The target was a bacterial mRNA interferase of the RelE/StbE family, whose members act as the toxins of toxin–antitoxin systems. The site examined was a surface where a strand near the N-terminus lay beside two helical segments, and the binder was a 126-residue nanobody (VHH).

Target sequence: MSSYTIVLAFKAQKQLDKFSDHIATPILEAIANLAEDPRPSGCKKLKGRDGYRIRTGNYRIIYEIFDTDLVIDVVAVGHRKDIYE

Starting nanobody: QVQLVETGGGLVQPGGSLRLSCTASGFSFRIYGMNWVRQAPGKGLEWLSGIVVLTGKTYYADSVKGRFTISRDNAKNTLYLQMNSLQPDDTAVYFCAKDEVFYSPNEGNLDLFDYWGQGTQVTVSS

All structures and binding effects described here were predicted by computation, and none was measured. Residues are numbered sequentially along each chain, not by an antibody scheme. Each variant was made from, and compared with, the best design at that point, termed the baseline.

## Variant 1: Y103S/P105N

Two CDR3 residues were mutated. Tyr103 had packed against target Ile6 and Ala35, hydrogen-bonded to Ser3 and paired its backbone with that of Ile6, while Pro105 had rested on target Ser3. Predicted binding was greatly reduced, and the starting design was kept. The variant could not be placed reliably on the target. Losing the aromatic ring, the rigidity of proline or both may have unsettled the loop.

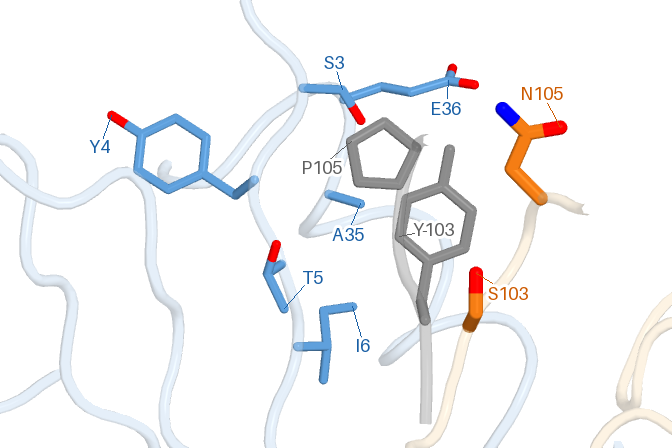
Y103S/P105N near target Ser3, Ile6 and Ala35, with old side chains in gray, new ones in orange and target residues in blue. Only one of the repeated predictions is pictured each time, with dashes for its possible hydrogen bonds; the description keeps to bonds found in a majority of the models.

## Variant 2: S28T/L54I

Ser28 in CDR1 had hydrogen-bonded to target Asp17, and Leu54 in CDR2 had lain against target Ala24, Thr25 and Leu28. The variant underperformed in silico and was set aside. Thr28 touched Asp17 without the hydrogen bond, and Ile54 shifted to target Glu29 and Ala32. Either the lost bond or a poorer fit of the β-branched side chains could have been responsible.

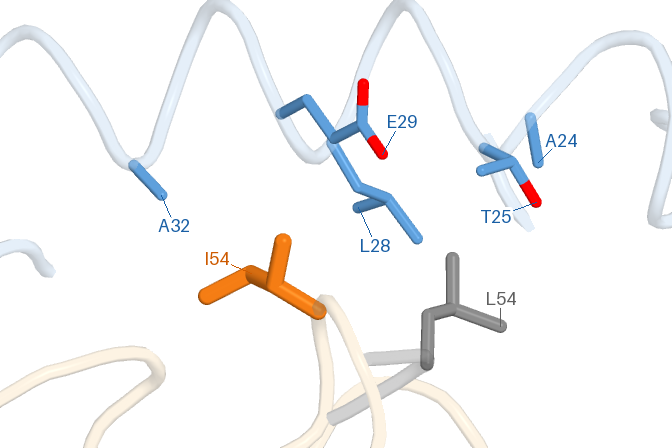
L54I beside target Ala24, Thr25, Leu28, Glu29 and Ala32.

## Variant 3: Y32Q

Tyr32 in CDR1 had both packed against target Gln13 and hydrogen-bonded to it. Its mutation to glutamine was predicted to be strongly deleterious and was not retained. No dependable binding mode emerged. Because glutamine can also form hydrogen bonds, the result suggested that the reach or flat surface of the tyrosine mattered.

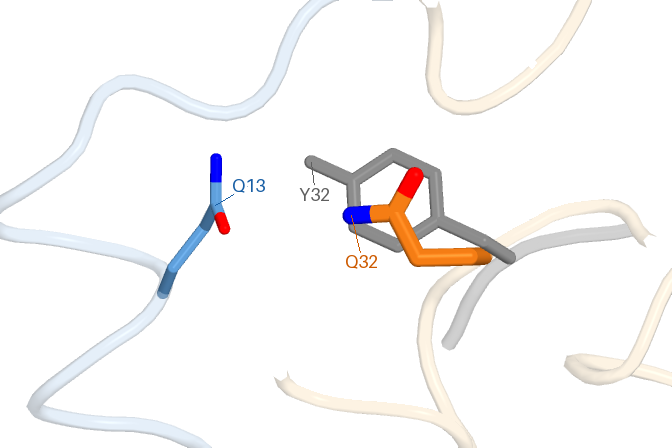
Y32Q with target Gln13.

## Variant 4: R30N/S104G

Arg30 in CDR1 had formed a salt bridge with target Asp21 and hydrogen bonds to the backbone of Leu16 and Phe19. Ser104 in CDR3 had only grazed target Thr5. The variant was expected to be a much weaker binder, so the baseline stood. Its position on the target was uncertain. Asparagine, short and uncharged, probably could not replace the arginine network, although added flexibility from glycine may also have contributed.

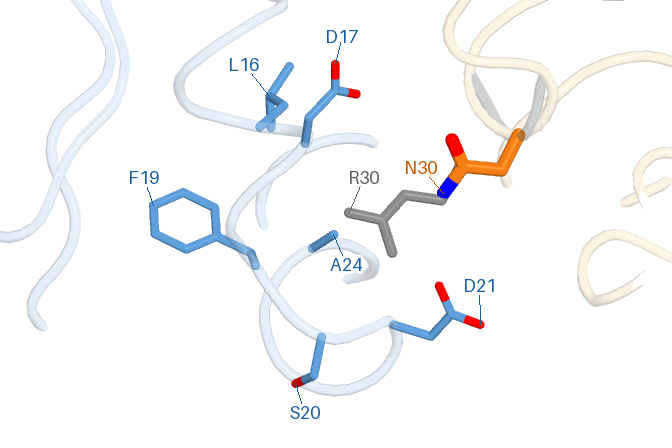
R30N, with the variant laid onto the baseline pose, near target Leu16, Phe19 and Asp21.

## Variant 5: S28W/I31M

Both mutations fell in CDR1, where Ser28 had hydrogen-bonded to target Asp17 and Ile31 had contacted target Leu8, Gln13 and Leu28. The modelled interface improved, and this variant became the baseline. Trp28 kept a hydrogen bond to Asp17 while spreading across target Phe10, Gln13, Lys14 and Asp17. Met31 still met Leu8 and Gln13 but exchanged Leu28 for Leu16 and Asp17. The indole offered a broad surface together with a hydrogen-bond donor, and flexible methionine may have settled better against the helix, but their contributions were not separated.

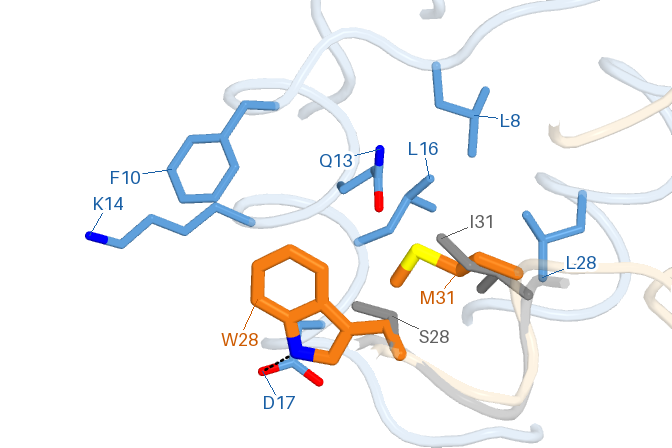
S28W/I31M among target Leu8, Phe10, Gln13, Lys14, Leu16 and Asp17.

## Variant 6: Y103L/P105K

In the new baseline, Tyr103 had paired with the backbone of target Ile6 and packed against Ile6 and Ala35, with Pro105 against target Ser3. The variant underperformed by a wide margin in silico and was dropped. It yielded no trustworthy complex. Hydrophobic character at position 103 was apparently insufficient, at least when a flexible, charged lysine also replaced the proline.

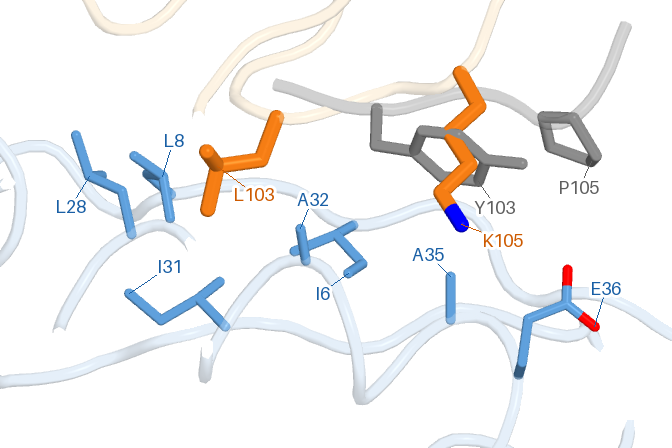
Y103L/P105K, with the variant laid onto the baseline pose, near target Ile6, Ala32 and Ala35.

## Variant 7: W28Y/M31S

Trp28 had covered target Phe10, Gln13, Lys14 and Asp17, and Met31 had contacted target Leu8, Gln13, Leu16 and Asp17. Predicted binding was sharply reduced, and both residues were kept. Tyr28 packed only against Asp17, and Ser31 scarcely reached target Leu8 and Leu28. Binder Tyr32 also lost its packing against Gln13. New contacts from Arg30 to target Leu28 and from Tyr103 to target Ser3 apparently could not offset the loss of nonpolar coverage.

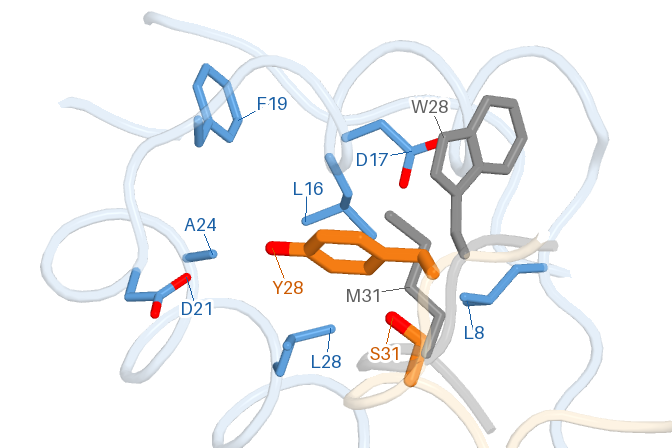
W28Y/M31S with target Leu8, Leu16, Asp17 and Leu28.

## Variant 8: L54G

This mutation removed the side chain of Leu54, which had by then lain against target Leu28 and Glu29. It was predicted to be beneficial and was carried forward. Gly54 only brushed target Leu28, Glu29 and Ala32, but binder Arg30 gained packing against Leu28. Given the earlier result with isoleucine, a bulky side chain here may have crowded the helix, whereas glycine left room or allowed a more relaxed CDR2 turn.

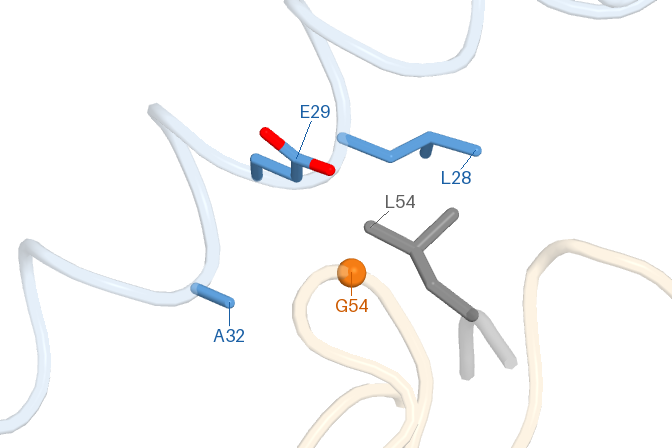
L54G, with the previous binder laid onto the new pose, beside target Leu28, Glu29 and Ala32.

## Variant 9: F102W/Y103F

Phe102 had occupied a hydrophobic patch formed by target Ile6, Leu8, Leu28, Ile31 and Ala32, and Tyr103 had contacted target Ile6 and Ala35. Both had made backbone hydrogen bonds with Ile6. The modelled interface deteriorated severely, leaving the baseline in place. No reliable arrangement of the two proteins was obtained. Tryptophan may have been too large for the patch, but a cost from losing the tyrosine hydroxyl could not be excluded.

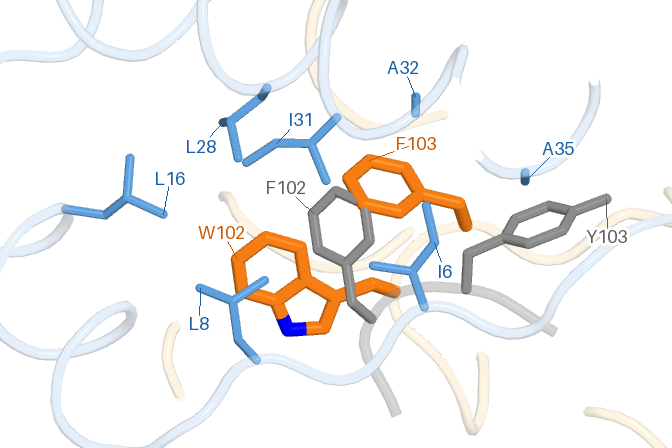
F102W/Y103F among target Ile6, Leu8, Leu28, Ile31, Ala32 and Ala35.

## Variant 10: R30L

Arg30 had bridged to target Asp21, bonded to the backbone of Leu16 and Phe19, and leaned on Leu28. With leucine in its place, the nanobody was expected to be a far weaker binder, and the mutation was rejected. Leu30 preserved only the Leu28 contact. Binder Trp28 and Tyr32 lost packing against target Phe10 and Gln13, respectively, although Pro105 gained target Tyr4. This single mutation pointed to the guanidinium group, with its charge and hydrogen-bond donors, as an anchor for CDR1.

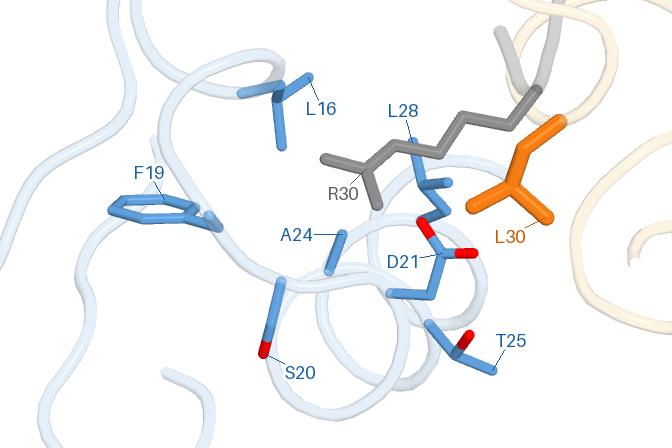
R30L near target Leu16, Phe19, Asp21 and Leu28.

## Variant 11: T55Q/S104G

Thr55 in CDR2 had lightly touched target Glu29 and Asn33, as Ser104 had touched target Thr5. The pair of mutations was predicted to be highly deleterious and was discarded. Gln55 packed against Glu29 and Gly104 remained marginal. Binder Val101 gained contact with Thr5, while Tyr32 lost packing against target Gln13. These small shifts did not explain so large an effect, though glycine may have loosened CDR3.

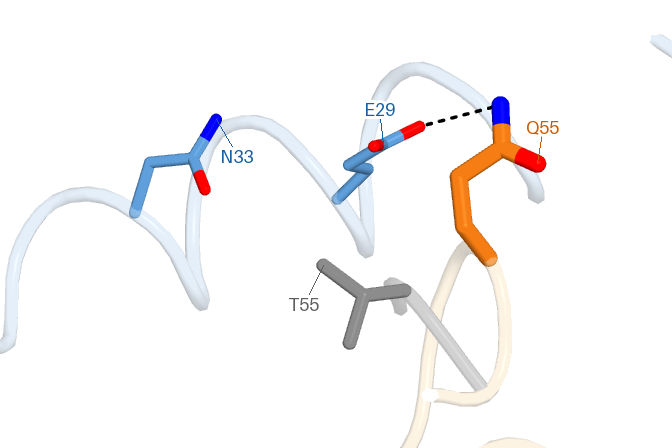
T55Q beside target Glu29 and Asn33.

## Variant 12: V53A

Val53 in CDR2, which had packed against target Leu28, was shortened to alanine. Predicted binding was essentially unchanged, and the baseline kept its valine. Ala53 made only a glancing contact with target Ala32. The valine contact seemed dispensable, perhaps because binder Arg30 and Phe102 also covered Leu28.

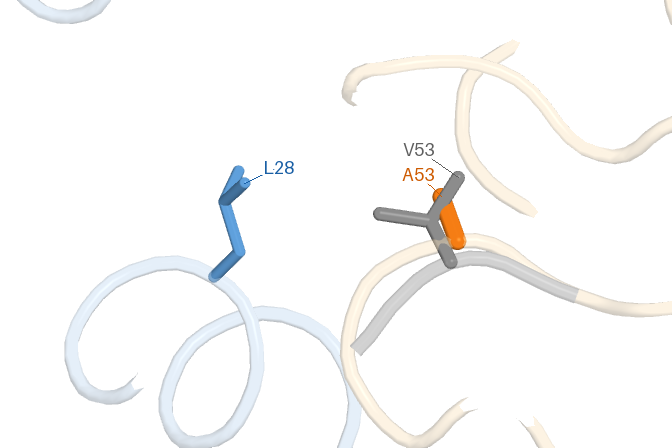
V53A with target Leu28.

## Variant 13: W28S/M31L

Trp28 had lain along the target helix from Phe10 to Asp17, and Met31 had sat among target Leu8, Gln13, Leu16 and Asp17. Together the mutations were predicted to be roughly neutral, and they were not adopted. Ser28 hydrogen-bonded to Asp17, Leu31 contacted target Leu8, Gln13, Leu16 and Leu28, and binder Tyr32 lost packing against Gln13. Comparison with W28Y/M31S suggested that a hydrophobic residue at position 31 reaching Leu16 mattered more than a large ring at 28, although neither position was varied alone.

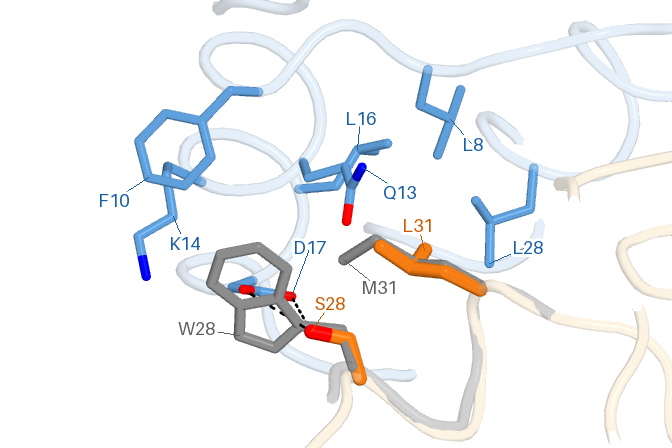
W28S/M31L among target Leu8, Phe10, Gln13, Leu16, Asp17 and Leu28.

## Variant 14: R30L/Y103L

Leucine replaced both Arg30, the polar partner of target Leu16, Phe19 and Asp21, and Tyr103, which had rested on target Ile6 and Ala35. The variant underperformed markedly in silico and was not pursued. Its binding mode could not be established. R30L alone had already been costly in the model, so the result said little about leucine at position 103.

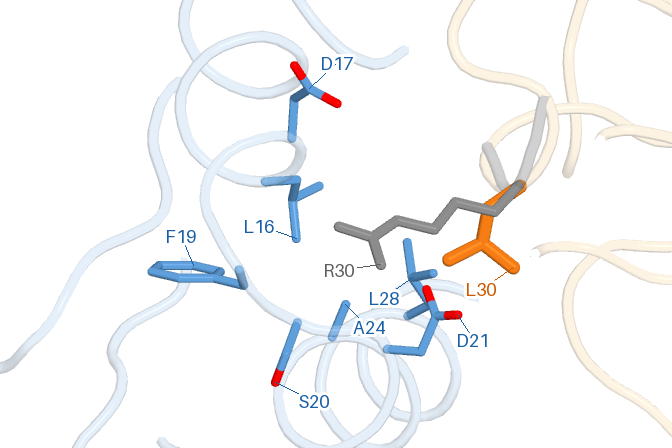
R30L, with the variant laid onto the baseline pose, near target Leu16, Phe19, Asp21 and Leu28.

## Variant 15: E107I

Glu107 in CDR3 had made no persistent contact with the target. The isoleucine variant outperformed the baseline in silico and replaced it. Ile107 likewise had no stable partner, but binder Pro105 gained packing against target Tyr4. The effect was presumably indirect, through the shape of the loop or the removal of a negative charge, and the contacts did not settle the cause.

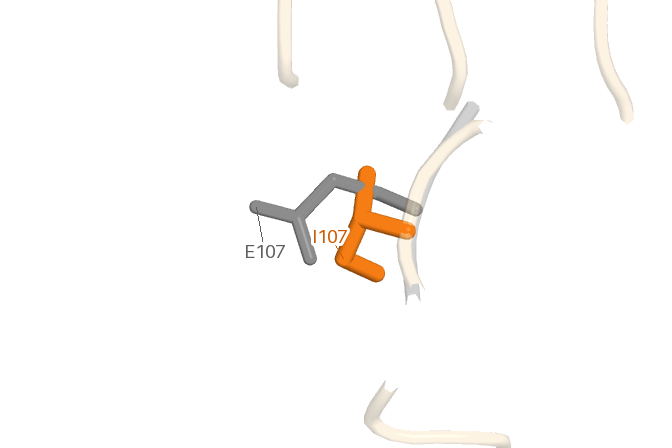
E107I, with no target residue close enough to be drawn.

## Variant 16: Y103K/P105S

Tyr103 had contacted target Ile6 and Ala35, and Pro105 had now spanned target Ser3, Tyr4 and Thr5. Predicted binding was greatly reduced, and the baseline was retained. Lys103 preserved the backbone bond and packing while adding target Ala32. Ser105 touched Ser3 and hydrogen-bonded to Thr5 but no longer met Tyr4. Binder Arg30 and Tyr32 lost packing against target Leu28 and Gln13, respectively. The new hydrogen bonds seemed a poor exchange for two rigid rings.

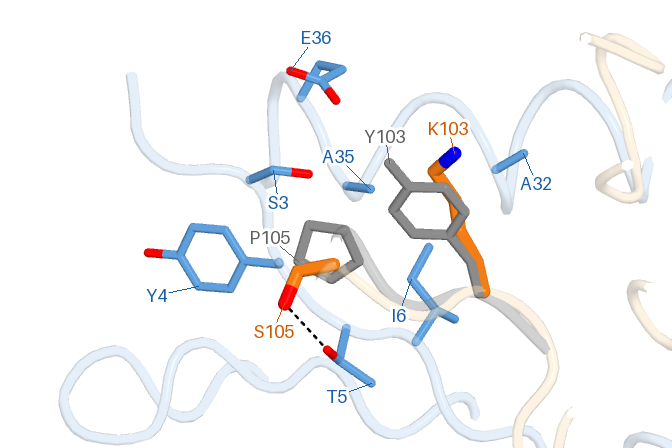
Y103K/P105S with target Ser3, Tyr4, Thr5, Ile6, Ala32 and Ala35.

## Variant 17: Y103H

Tyr103, with its backbone bond to target Ile6 and its packing against Ile6 and Ala35, was here mutated alone. Histidine was predicted to be deleterious and was not kept. His103 made the same contacts, which therefore did not account for the difference. Its smaller, more polar ring may have covered this nonpolar surface less effectively.

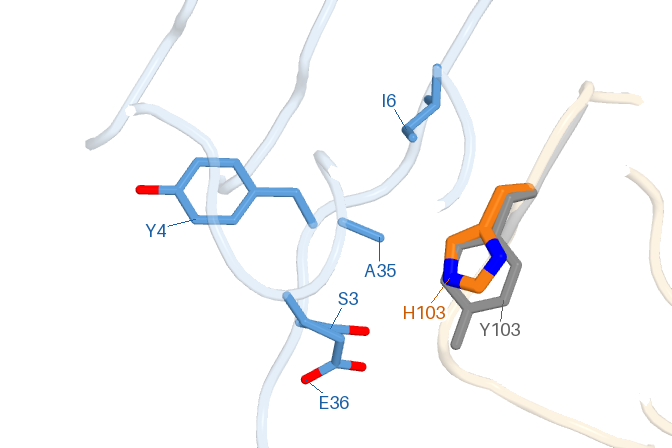
Y103H near target Ser3, Tyr4, Ile6, Ala35 and Glu36.

## Variant 18: Y103Q

Glutamine replaced the same tyrosine, which had lain against target Ile6 and Ala35. The variant was expected to be a weaker binder, and tyrosine remained. Gln103 held the backbone bond to Ile6, but its packing moved to target Ala32, whose backbone it also hydrogen-bonded. As with histidine, backbone pairing appeared insufficient without a large aromatic side chain.

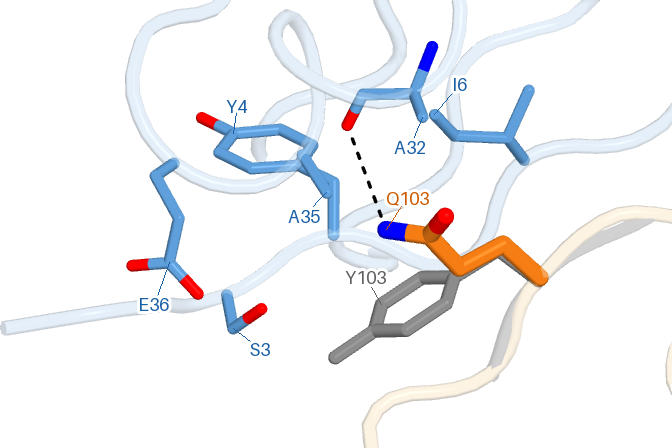
Y103Q near target Ile6, Ala32, Ala35 and Glu36.

## The preferred design and its interface

The best design overall was variant 15, which carried S28W/I31M/L54G/E107I. It far outperformed the starting nanobody in silico, and its interface was predicted with confidence.

Final nanobody: QVQLVETGGGLVQPGGSLRLSCTASGFWFRMYGMNWVRQAPGKGLEWLSGIVVGTGKTYYADSVKGRFTISRDNAKNTLYLQMNSLQPDDTAVYFCAKDEVFYSPNIGNLDLFDYWGQGTQVTVSS

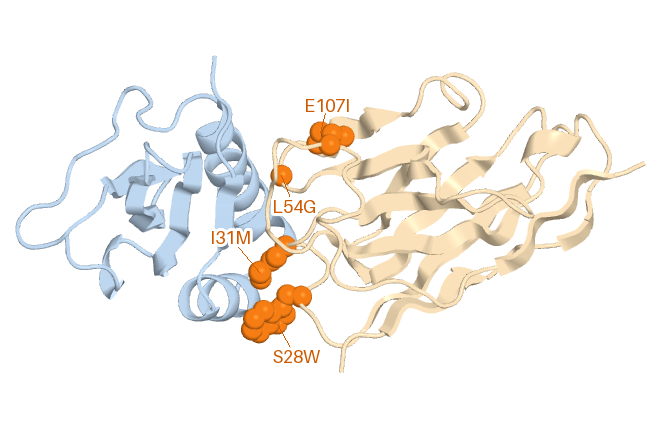
The whole final complex, with the target in pale blue, the binder in pale orange and side chains that differ from the start as orange spheres.

The predictions favored a binder that held this target through CDR1 and CDR3. In CDR1, they favored arginine at position 30 for target Asp21 and the nearby backbone, tyrosine at 32 for target Gln13, and methionine or leucine at 31 for target Leu8 and Leu16. Position 28 accommodated tryptophan alongside Met31 or serine alongside Leu31, each hydrogen-bonding to target Asp17. In CDR3, the preferred arrangement paired the backbones of Phe102 and Tyr103 with target Ile6 and laid their rings on the adjoining hydrophobic surface, with Pro105 against target Ser3 to Thr5. Of these three residues, only Tyr103 was tested alone.

Away from those anchors, the models favored glycine over leucine at binder position 54 and isoleucine over glutamate at 107, and accepted valine or alanine at 53. They disfavored removing the charged group at 30 or placing smaller polar residues at 32 or 103. On the less direct evidence of paired mutations, they also argued against serine at 31, tryptophan at 102, glutamine at 55, glycine at 104 and loss of the proline at 105.